The target is ester cyclase, with the sequence: MSTDENKLLVRDFVGRVINDRDLDAAHTYVAEDVVEQVPFPGQGPGLSGLKDVLRGLFVAFPDMHWTIDEQMAEADKVLTRFTWTGTHDGEFFGVPASGRTVSVWGMVIDRIEHGRIKDTRILMDALGLMRQVGA

The starting minibinder has the sequence: MSKKFLKNLLEAAKDIYDFVKENPDASFWSPNEKDSKSFQILVLKAMLKKLQEQIDELEEELKQ

The predicted pose of the binder on its target:
Amino acid sequence: MSTDENKLLVRDFVGRVINDRDLDAAHTYVAEDVVEQVPFPGQGPGLSGLKDVLRGLFVAFPDMHWTIDEQMAEADKVLTRFTWTGTHDGEFFGVPASGRTVSVWGMVIDRIEHGRIKDTRILMDALGLMRQVGA
Amino acid sequence: MSKKFLKNLLEAAKDIYDFVKENPDASFWSPNEKDSKSFQILVLKAMLKKLQEQIDELEEELKQ
């Protein structure tokens, strides 16, 4: 796939699977055996682990929305900068719902293999997020 | 936040920085026509932030 096609794949994953909450479509964009190099605490392996993390985020932040800010691509890799926003309306890592709004920046390198994300390494402002929820 | 998780975030920041540094002509996309140079600055700032978090962790360990 071209670098333009790889960038679009990642944008479509964010739009459909995350923003539209269509977890059943995740296999279209992500390999079953995807490796997340920076797993959340308690994240299990593969695509099922990724979907579990997303379910948890959907519960904690029911209005979560991801915006893709920029992308760079070379060969089989895509670097994506994103910002997500949400309202803390559910329990998040032991922190009860605070009602606070959050804005979280992040960046991710994805490696595309056979038209799907196979390796991912996410950099998220986790300390900023915890501070915003009052943890 | 565990030391392992913070270290993993620093490694991610380094990989992102290396990717940008090694691929100055990488294919760029932005929905609002931003300059890739402004994005490269944000990558540097992300690396700086993660280094500071590592420094803060070590300083806290010295306090016991």
């Amino acid at each position: 796939m071209s670098t333009d096609e790889n960038k679009l794949l990642v944008r479509d994953f964010v739009g459909r699977v995350i923003n539209d909450r269509d977890l059943d479509a995740a296999h279209t964009y992500v390999a079953e055996d995807v490796v997340e190099q920076v797993p959340f605490p308690g994240q299990g392996p593969g695509l099922s682990g990724l979907k579990d993390v997303l379910r948890g985020l959907f519960v904690a932040f029911p209005d979560m929305h991801w915006t893709i800010d920029e992308q760079m691509a070379e060969a089989d890799k895509v670097l994506t900068r994103f910002t997500w926003t949400g309202t803390h309306d559910g329990e998040f890592f032991g922190v009860p719902a605070s009602g606070r709004t959050v804005s979280v920046w992040g960046m991710v390198i994805d490696r595309i293999e056979h038209g799907r994300i196979k390796d991912t390494r996410i950099l998220m402002d986790a300390l900023g997020l915890m501070r915003q929820v009052g943890a | 936040m565990s030391k392992k998780f913070l270290k993993n975030l620093l490694e991610a920041a380094k990989d992102i920085y290396d990717f940008v540094k090694e691929n100055p002509d990488a294919s760029f996309w932005s929905p609002n026509e931003k300059d890739s140079k402004s994005f490269q600055i944000l990558v540097l700032k992300a690396m700086l932030k993660k280094l500071q978090e590592q420094i803060d962790e070590l300083e806290e360990e010295l306090k016991q």

Every structure and binding outcome described here is a computational prediction, not a measurement.

## Round 1: V20F

Binder V20, in helix 1, only grazes target M72 and L79. With V20F, predicted affinity is much lower, and the starting design remains the current lead. The variant cannot be placed reliably on the target, so its contacts are unknown. An aromatic ring may need more room than this position offers.

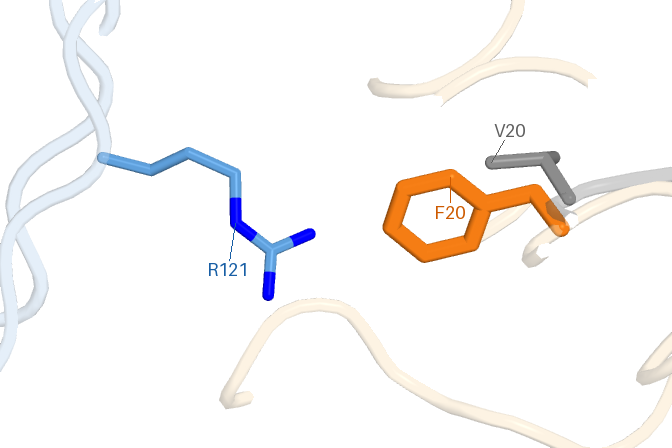
V20F near target R121, with the old binder overlaid on the new pose, the old side chain gray, the new one orange and the target blue. Here and below, any dashes link polar atoms that lie close in one sampled model; the description keeps to bonds found in a majority of the models.

## Round 2: E53L

Binder E53, in helix 2, rests against target L127, close to the like charge of target D125. E53L makes it hydrophobic, and predicted affinity is far lower. No dependable pose emerges. Removing a repulsion beside a leucine looks favorable on paper, so the contacts do not explain this result.

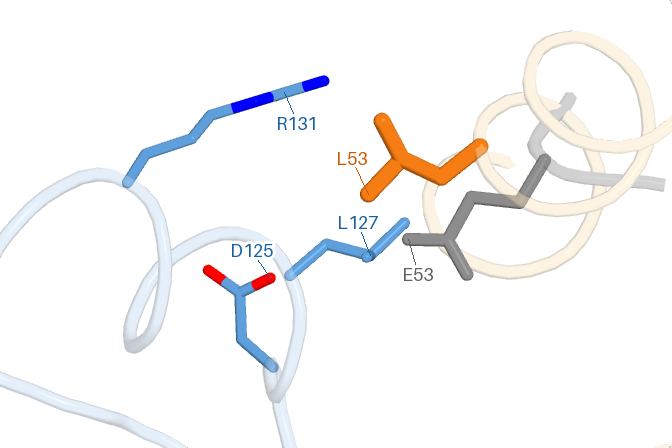
E53L with target D125, L127 and R131.

## Round 3: V20R and S27Q

V20R puts a long, charged side chain where binder V20 brushes target M72 and L79. S27Q lengthens a residue in the binder's strand that hydrogen bonds to target K7 and pairs with the backbone of target A73. Predicted affinity is much lower, and the binding mode becomes uncertain. Both substitutions add bulk, so crowding is plausible at either position.

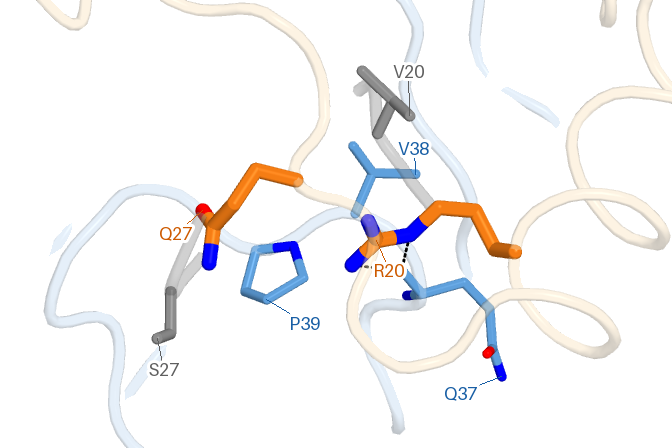
V20R and S27Q near target Q37, V38 and P39, with the old binder overlaid on the new pose.

## Round 4: S27T and W29S

S27T adds a methyl group beside target K7 and A73. W29S removes the binder's indole ring from target K7, R11, I68 and Q71. For this pair, predicted affinity is far lower.

Binder T27 retains the serine's hydrogen bonds and also reaches target T3, while binder S29 keeps only the backbone pairing with target Q71. Since the strand stays paired, lost tryptophan packing is the likelier cause, though the substitutions are not tested separately.

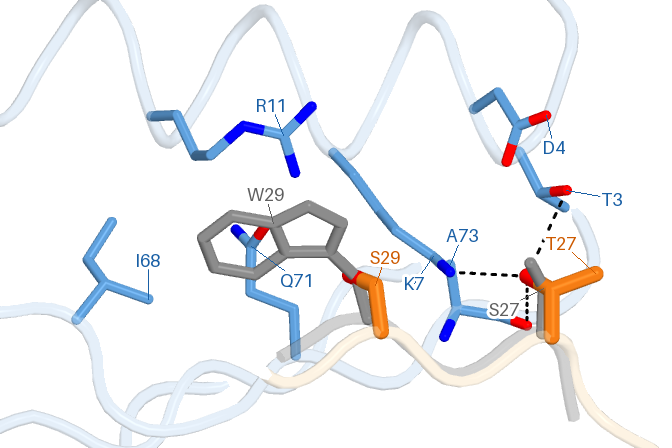
S27T and W29S with target T3, K7, R11, I68, Q71 and A73.

## Round 5: P31R

Binder P31, in the loop after the strand, makes only glancing contact with target I68 and D69. With P31R, predicted affinity is higher, and this variant becomes the current lead.

Binder R31 lies against target T67 and D69, forms a salt bridge with D69 and hydrogen bonds to the backbone of target I68. Its own backbone also pairs with that of D69. Proline has no amide hydrogen to donate, so the gain probably reflects extended backbone pairing as well as complementary charge.

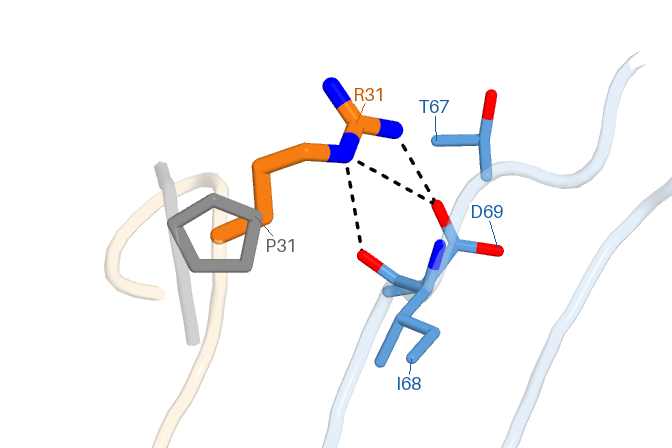
P31R with target T67, I68 and D69.

## Round 6: K34E

K34E reverses the charge of a binder loop residue that scarcely reaches target E70 in the current lead. Predicted affinity is about the same, and the substitution is not kept. The glutamate is equally marginal at the interface, which may be why its charge matters so little.

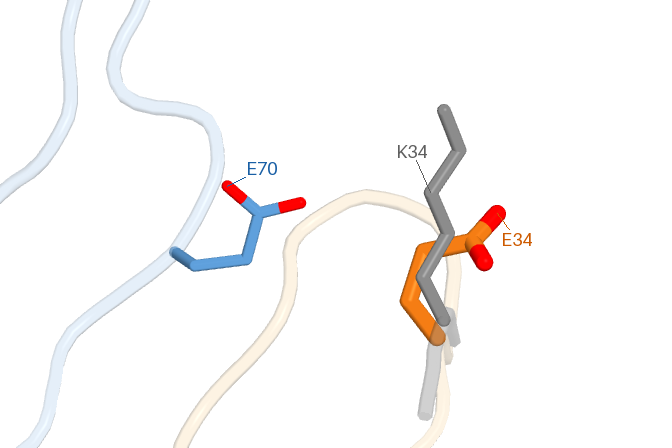
K34E with target E70.

## Round 7: F19I and A26L

Binder F19, in helix 1, sits among target M72, E74, K77 and L79, and binder A26, in the following loop, also touches M72. When F19I and A26L are combined, predicted affinity is much lower. The complex is too uncertain to read contacts from. Isoleucine may fail to cover the surface that the flat ring covers, or leucine may overfill the alanine's space.

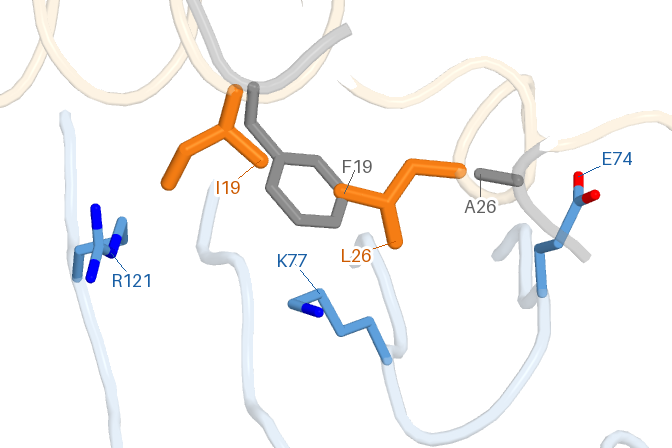
F19I and A26L near target E74, K77 and R121, with the old binder overlaid on the new pose.

## Round 8: A12F and K50V

A12F enlarges a helix 1 residue lying against target R121, while K50V shortens a helix 2 residue that reaches target L123. Predicted affinity is far lower, with no trustworthy placement of the binder. A ring in place of alanine could push helix 1 off the target, but the loss of the lysine may also contribute.

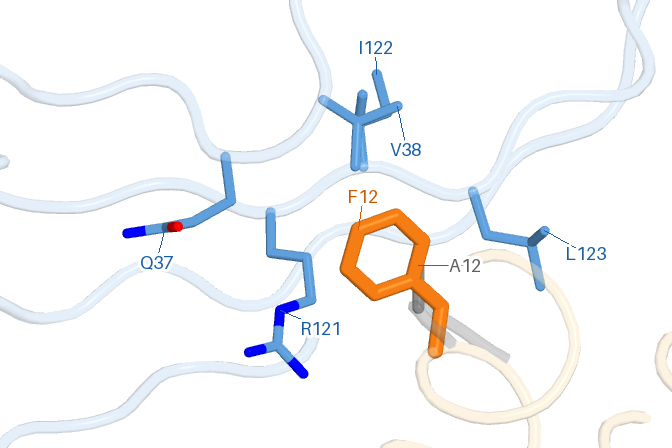
A12F with target Q37, V38, R121, I122 and L123.

## Round 9: S27D and W29F

In the current lead, binder S27 hydrogen bonds to target D4 and K7, and binder W29 covers target R11, I68, E70 and Q71. S27D adds a negative charge and W29F supplies a smaller ring. Together they leave predicted affinity much lower.

Binder D27 forms a salt bridge with target K7 but lies near the like charge of target D4. Binder F29 keeps the backbone bond to target Q71 and none of the packing. As in round 4, this suggests that the large indole matters.

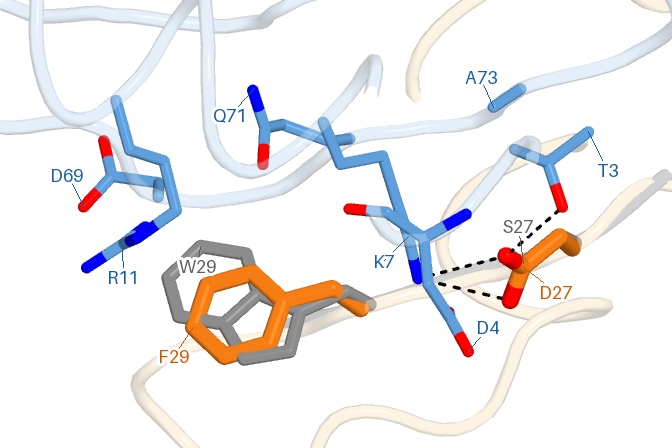
S27D and W29F with target D4, K7, R11, Q71 and A73.

## Round 10: N23L

Binder N23, in the loop after helix 1, touches target E74. N23L swaps its amide for a hydrocarbon of similar size. Predicted affinity is far lower, and the pose is unresolved. Leucine may suit the acidic neighbor poorly, or the loop may need a backbone shape that asparagine adopts more easily.

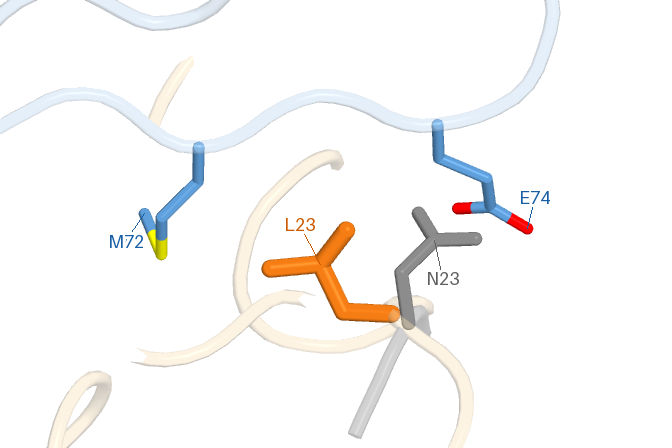
N23L with target M72 and E74.

## Round 11: S27Y

S27Y places a large aromatic group where the binder's serine hydrogen bonds to target D4 and K7 and pairs with target A73. The result is a much lower predicted affinity, without a reliable pose. Tyrosine carries its hydroxyl far from the backbone, and its ring probably does not fit beside the paired strands.

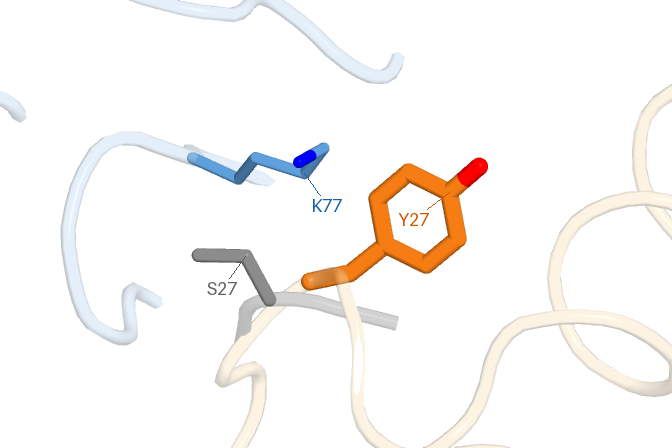
S27Y near target K77, with the old binder overlaid on the new pose.

## Round 12: L44V and K50Q

L44V and K50Q both fall in helix 2, where binder L44 has no consistent target contact and binder K50 touches target L123. Predicted affinity is much higher, and both substitutions join P31R in the current lead.

Binder V44 now meets target M72, and binder Q50 lies against target W105. Elsewhere, binder M1 and F5 gain target F93 and binder F19 gains target I109, although binder V20 and F28 leave M72 and F5 leaves target A126. Such scattered changes suggest that the helices settle differently on this largely hydrophobic surface. Neither substitution can be credited alone.

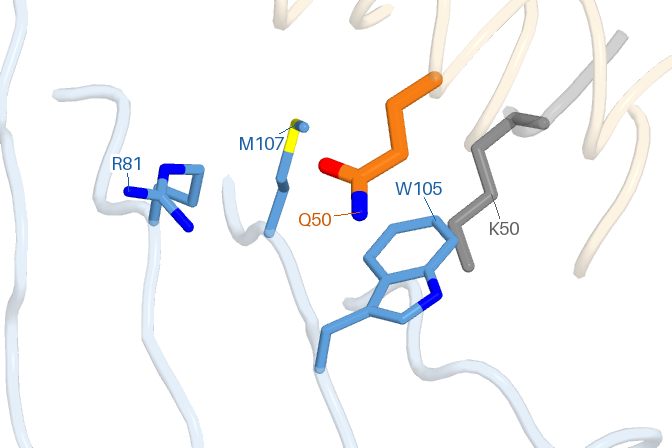
K50Q near target R81, W105 and M107, with the old binder overlaid on the new pose.

## Round 13: A13G

A13G removes the helix 1 methyl group that rests on target L123. Predicted affinity is far lower. The glycine makes no lasting contact, the pose shifts, and binder M1 and F5 lose target F93. Glycine both gives up packing and favors helices less than alanine does, and either effect could unseat helix 1.

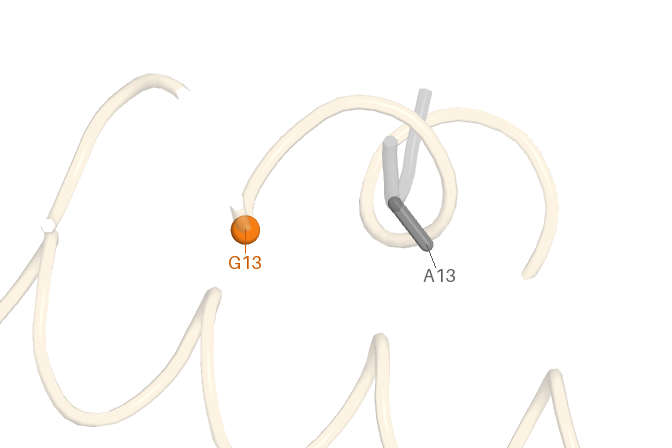
A13G, with the old binder overlaid on the new pose and no target residue near enough to draw.

## Round 14: V43H and M47R

In helix 2, binder V43 touches target E70, and binder M47 nestles among target M72, L79, R81 and M107. V43H and M47R make both positions polar, and predicted affinity is lower.

Binder H43 hydrogen bonds to target E70, and binder R47 forms a salt bridge with it. However, the arginine loses target M72, L79 and M107 and sits near the positive charge of target R81. The new polar bonds apparently do not repay the lost hydrophobic packing, although the two substitutions are not separated.

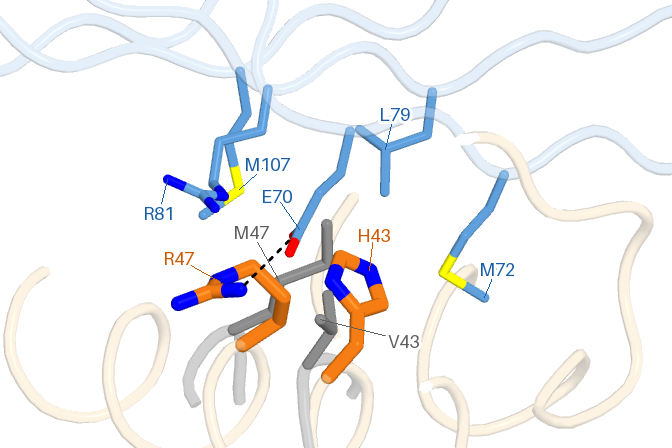
V43H and M47R with target E70, M72, L79, R81 and M107.

## Round 15: F19W and S27D

F19W enlarges the binder ring that contacts target M72, E74, K77, L79 and I109. S27D replaces a serine now hydrogen bonded to target T3 and K7. Predicted affinity is essentially unchanged, so the current lead stands.

Binder W19 keeps the ring's partners and adds target A73, while binder I16 loses target L79 and binder F5 and N8 lose target V38. Binder D27 again lies between the attraction of target K7 and the repulsion of target D4. Gains and losses may cancel.

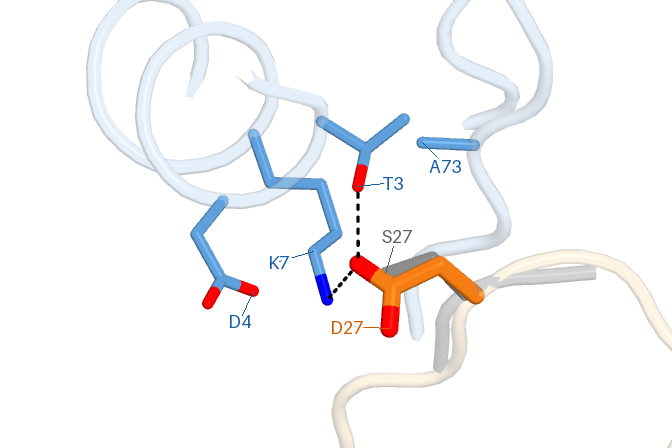
S27D with target T3, D4, K7 and A73.

## Round 16: F5Y

Binder F5, early in helix 1, lies against the target loop residues V38, P39, F40 and F93. F5Y leaves predicted affinity about level and is not adopted. The tyrosine keeps these contacts and also reaches target P41, suggesting that the ring does the work and the hydroxyl adds little.

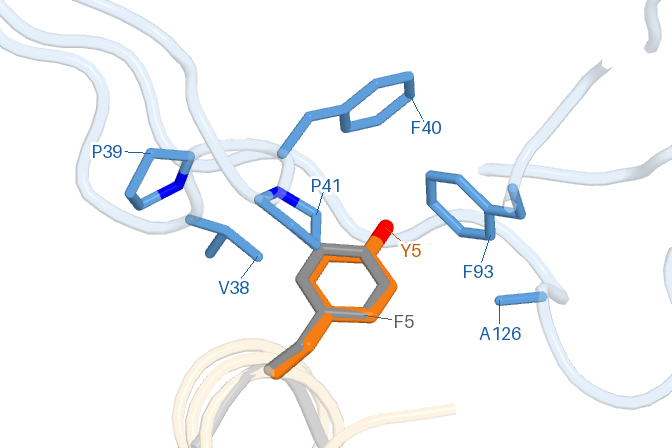
F5Y with target V38, P39, F40, P41 and F93.

## Round 17: E61F

Binder E61, near the end of helix 2, touches target L127. With E61F, predicted affinity hardly moves, and the glutamate stays in the current lead. The phenylalanine meets the same leucine and nothing more, so this position is probably too peripheral to reward a hydrophobic ring.

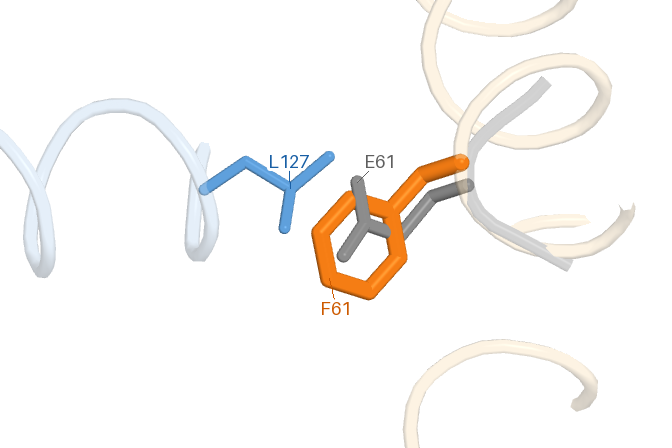
E61F with target L127.

## Round 18: F5Y and S27D

This round combines F5Y, on the ring facing target V38, P39, F40 and F93, with S27D, beside target T3, K7 and A73. Predicted affinity is about the same, and neither is carried forward.

Binder Y5 again adds target P41, and binder D27 forms a salt bridge with target K7 near target D4. Because F5Y alone is neutral, S27D appears neutral too. That points to W29F as the likely problem in round 9, although the lead was different then.

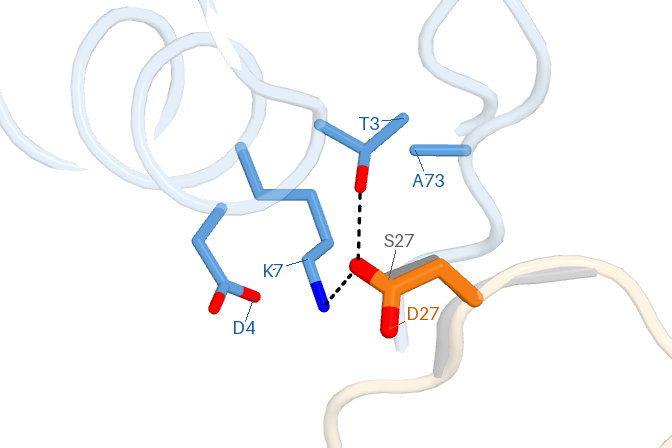
S27D with target T3, D4, K7 and A73.

## Round 19: Q54E

Binder Q54, in helix 2, contacts target W105 and L123 and hydrogen bonds to target D125. Q54E keeps the shape but adds a negative charge. Predicted affinity is lower, so the glutamine is retained.

Binder E54 loses both the packing and the hydrogen bond, and binder M1 and F5 lose some contacts with the target loops. The likely cause is that a hydrogen bond donor has become a carboxylate that target D125 repels.

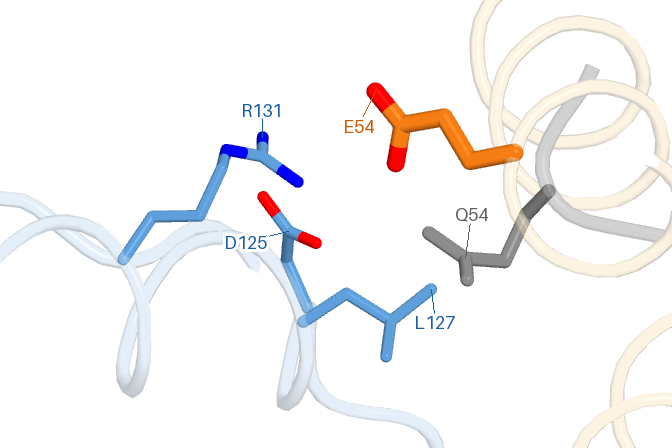
Q54E near target D125, L127 and R131, with the old binder overlaid on the new pose.

## What the predictions favor

The best design overall carries P31R, L44V and K50Q, and its predicted affinity is much higher than that of the start. Its sequence is: MSKKFLKNLLEAAKDIYDFVKENPDASFWSRNEKDSKSFQILVVKAMLKQLQEQIDELEEELKQ

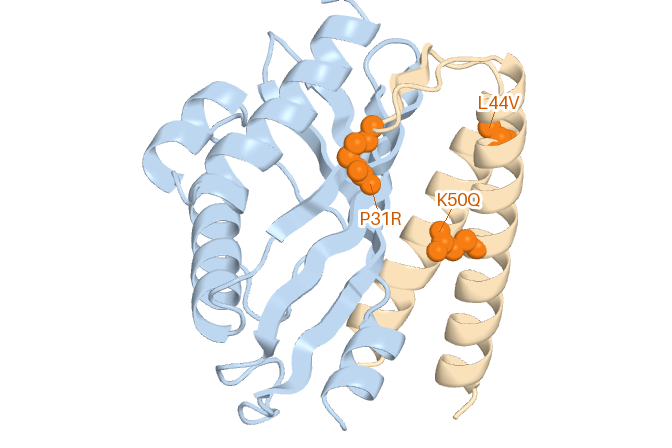
The final complex, with the target pale blue, the binder pale orange and the side chains from P31R, L44V and K50Q as orange spheres.

The predictions favor a hydrophobic center, with binder I16, F19 and M47 covering the target surface formed by M72, L79, M107 and I109. Helix 1 is best served by an aromatic ring at position 5, against the target loops, and alanines at 12 and 13, against target R121 and L123. Binder E11 and D15 complement the charge of R121. On helix 2, the favored combination is V44 with Q50, plus a neutral hydrogen bond donor at 54 facing target D125.

Along the target strand from D69 to A73, the predictions favor backbone pairing supported by a small polar residue at binder position 27, tryptophan at 29 and arginine at 31.

They disfavor bulky rings at binder positions 20 and 27, glycine at 13, leucine at 23 or 53, and negative charge at 54. Paired substitutions also caution, less directly, against enlarging binder A12 or A26, shrinking F19 or W29, and trading the hydrophobic packing of M47 for a salt bridge.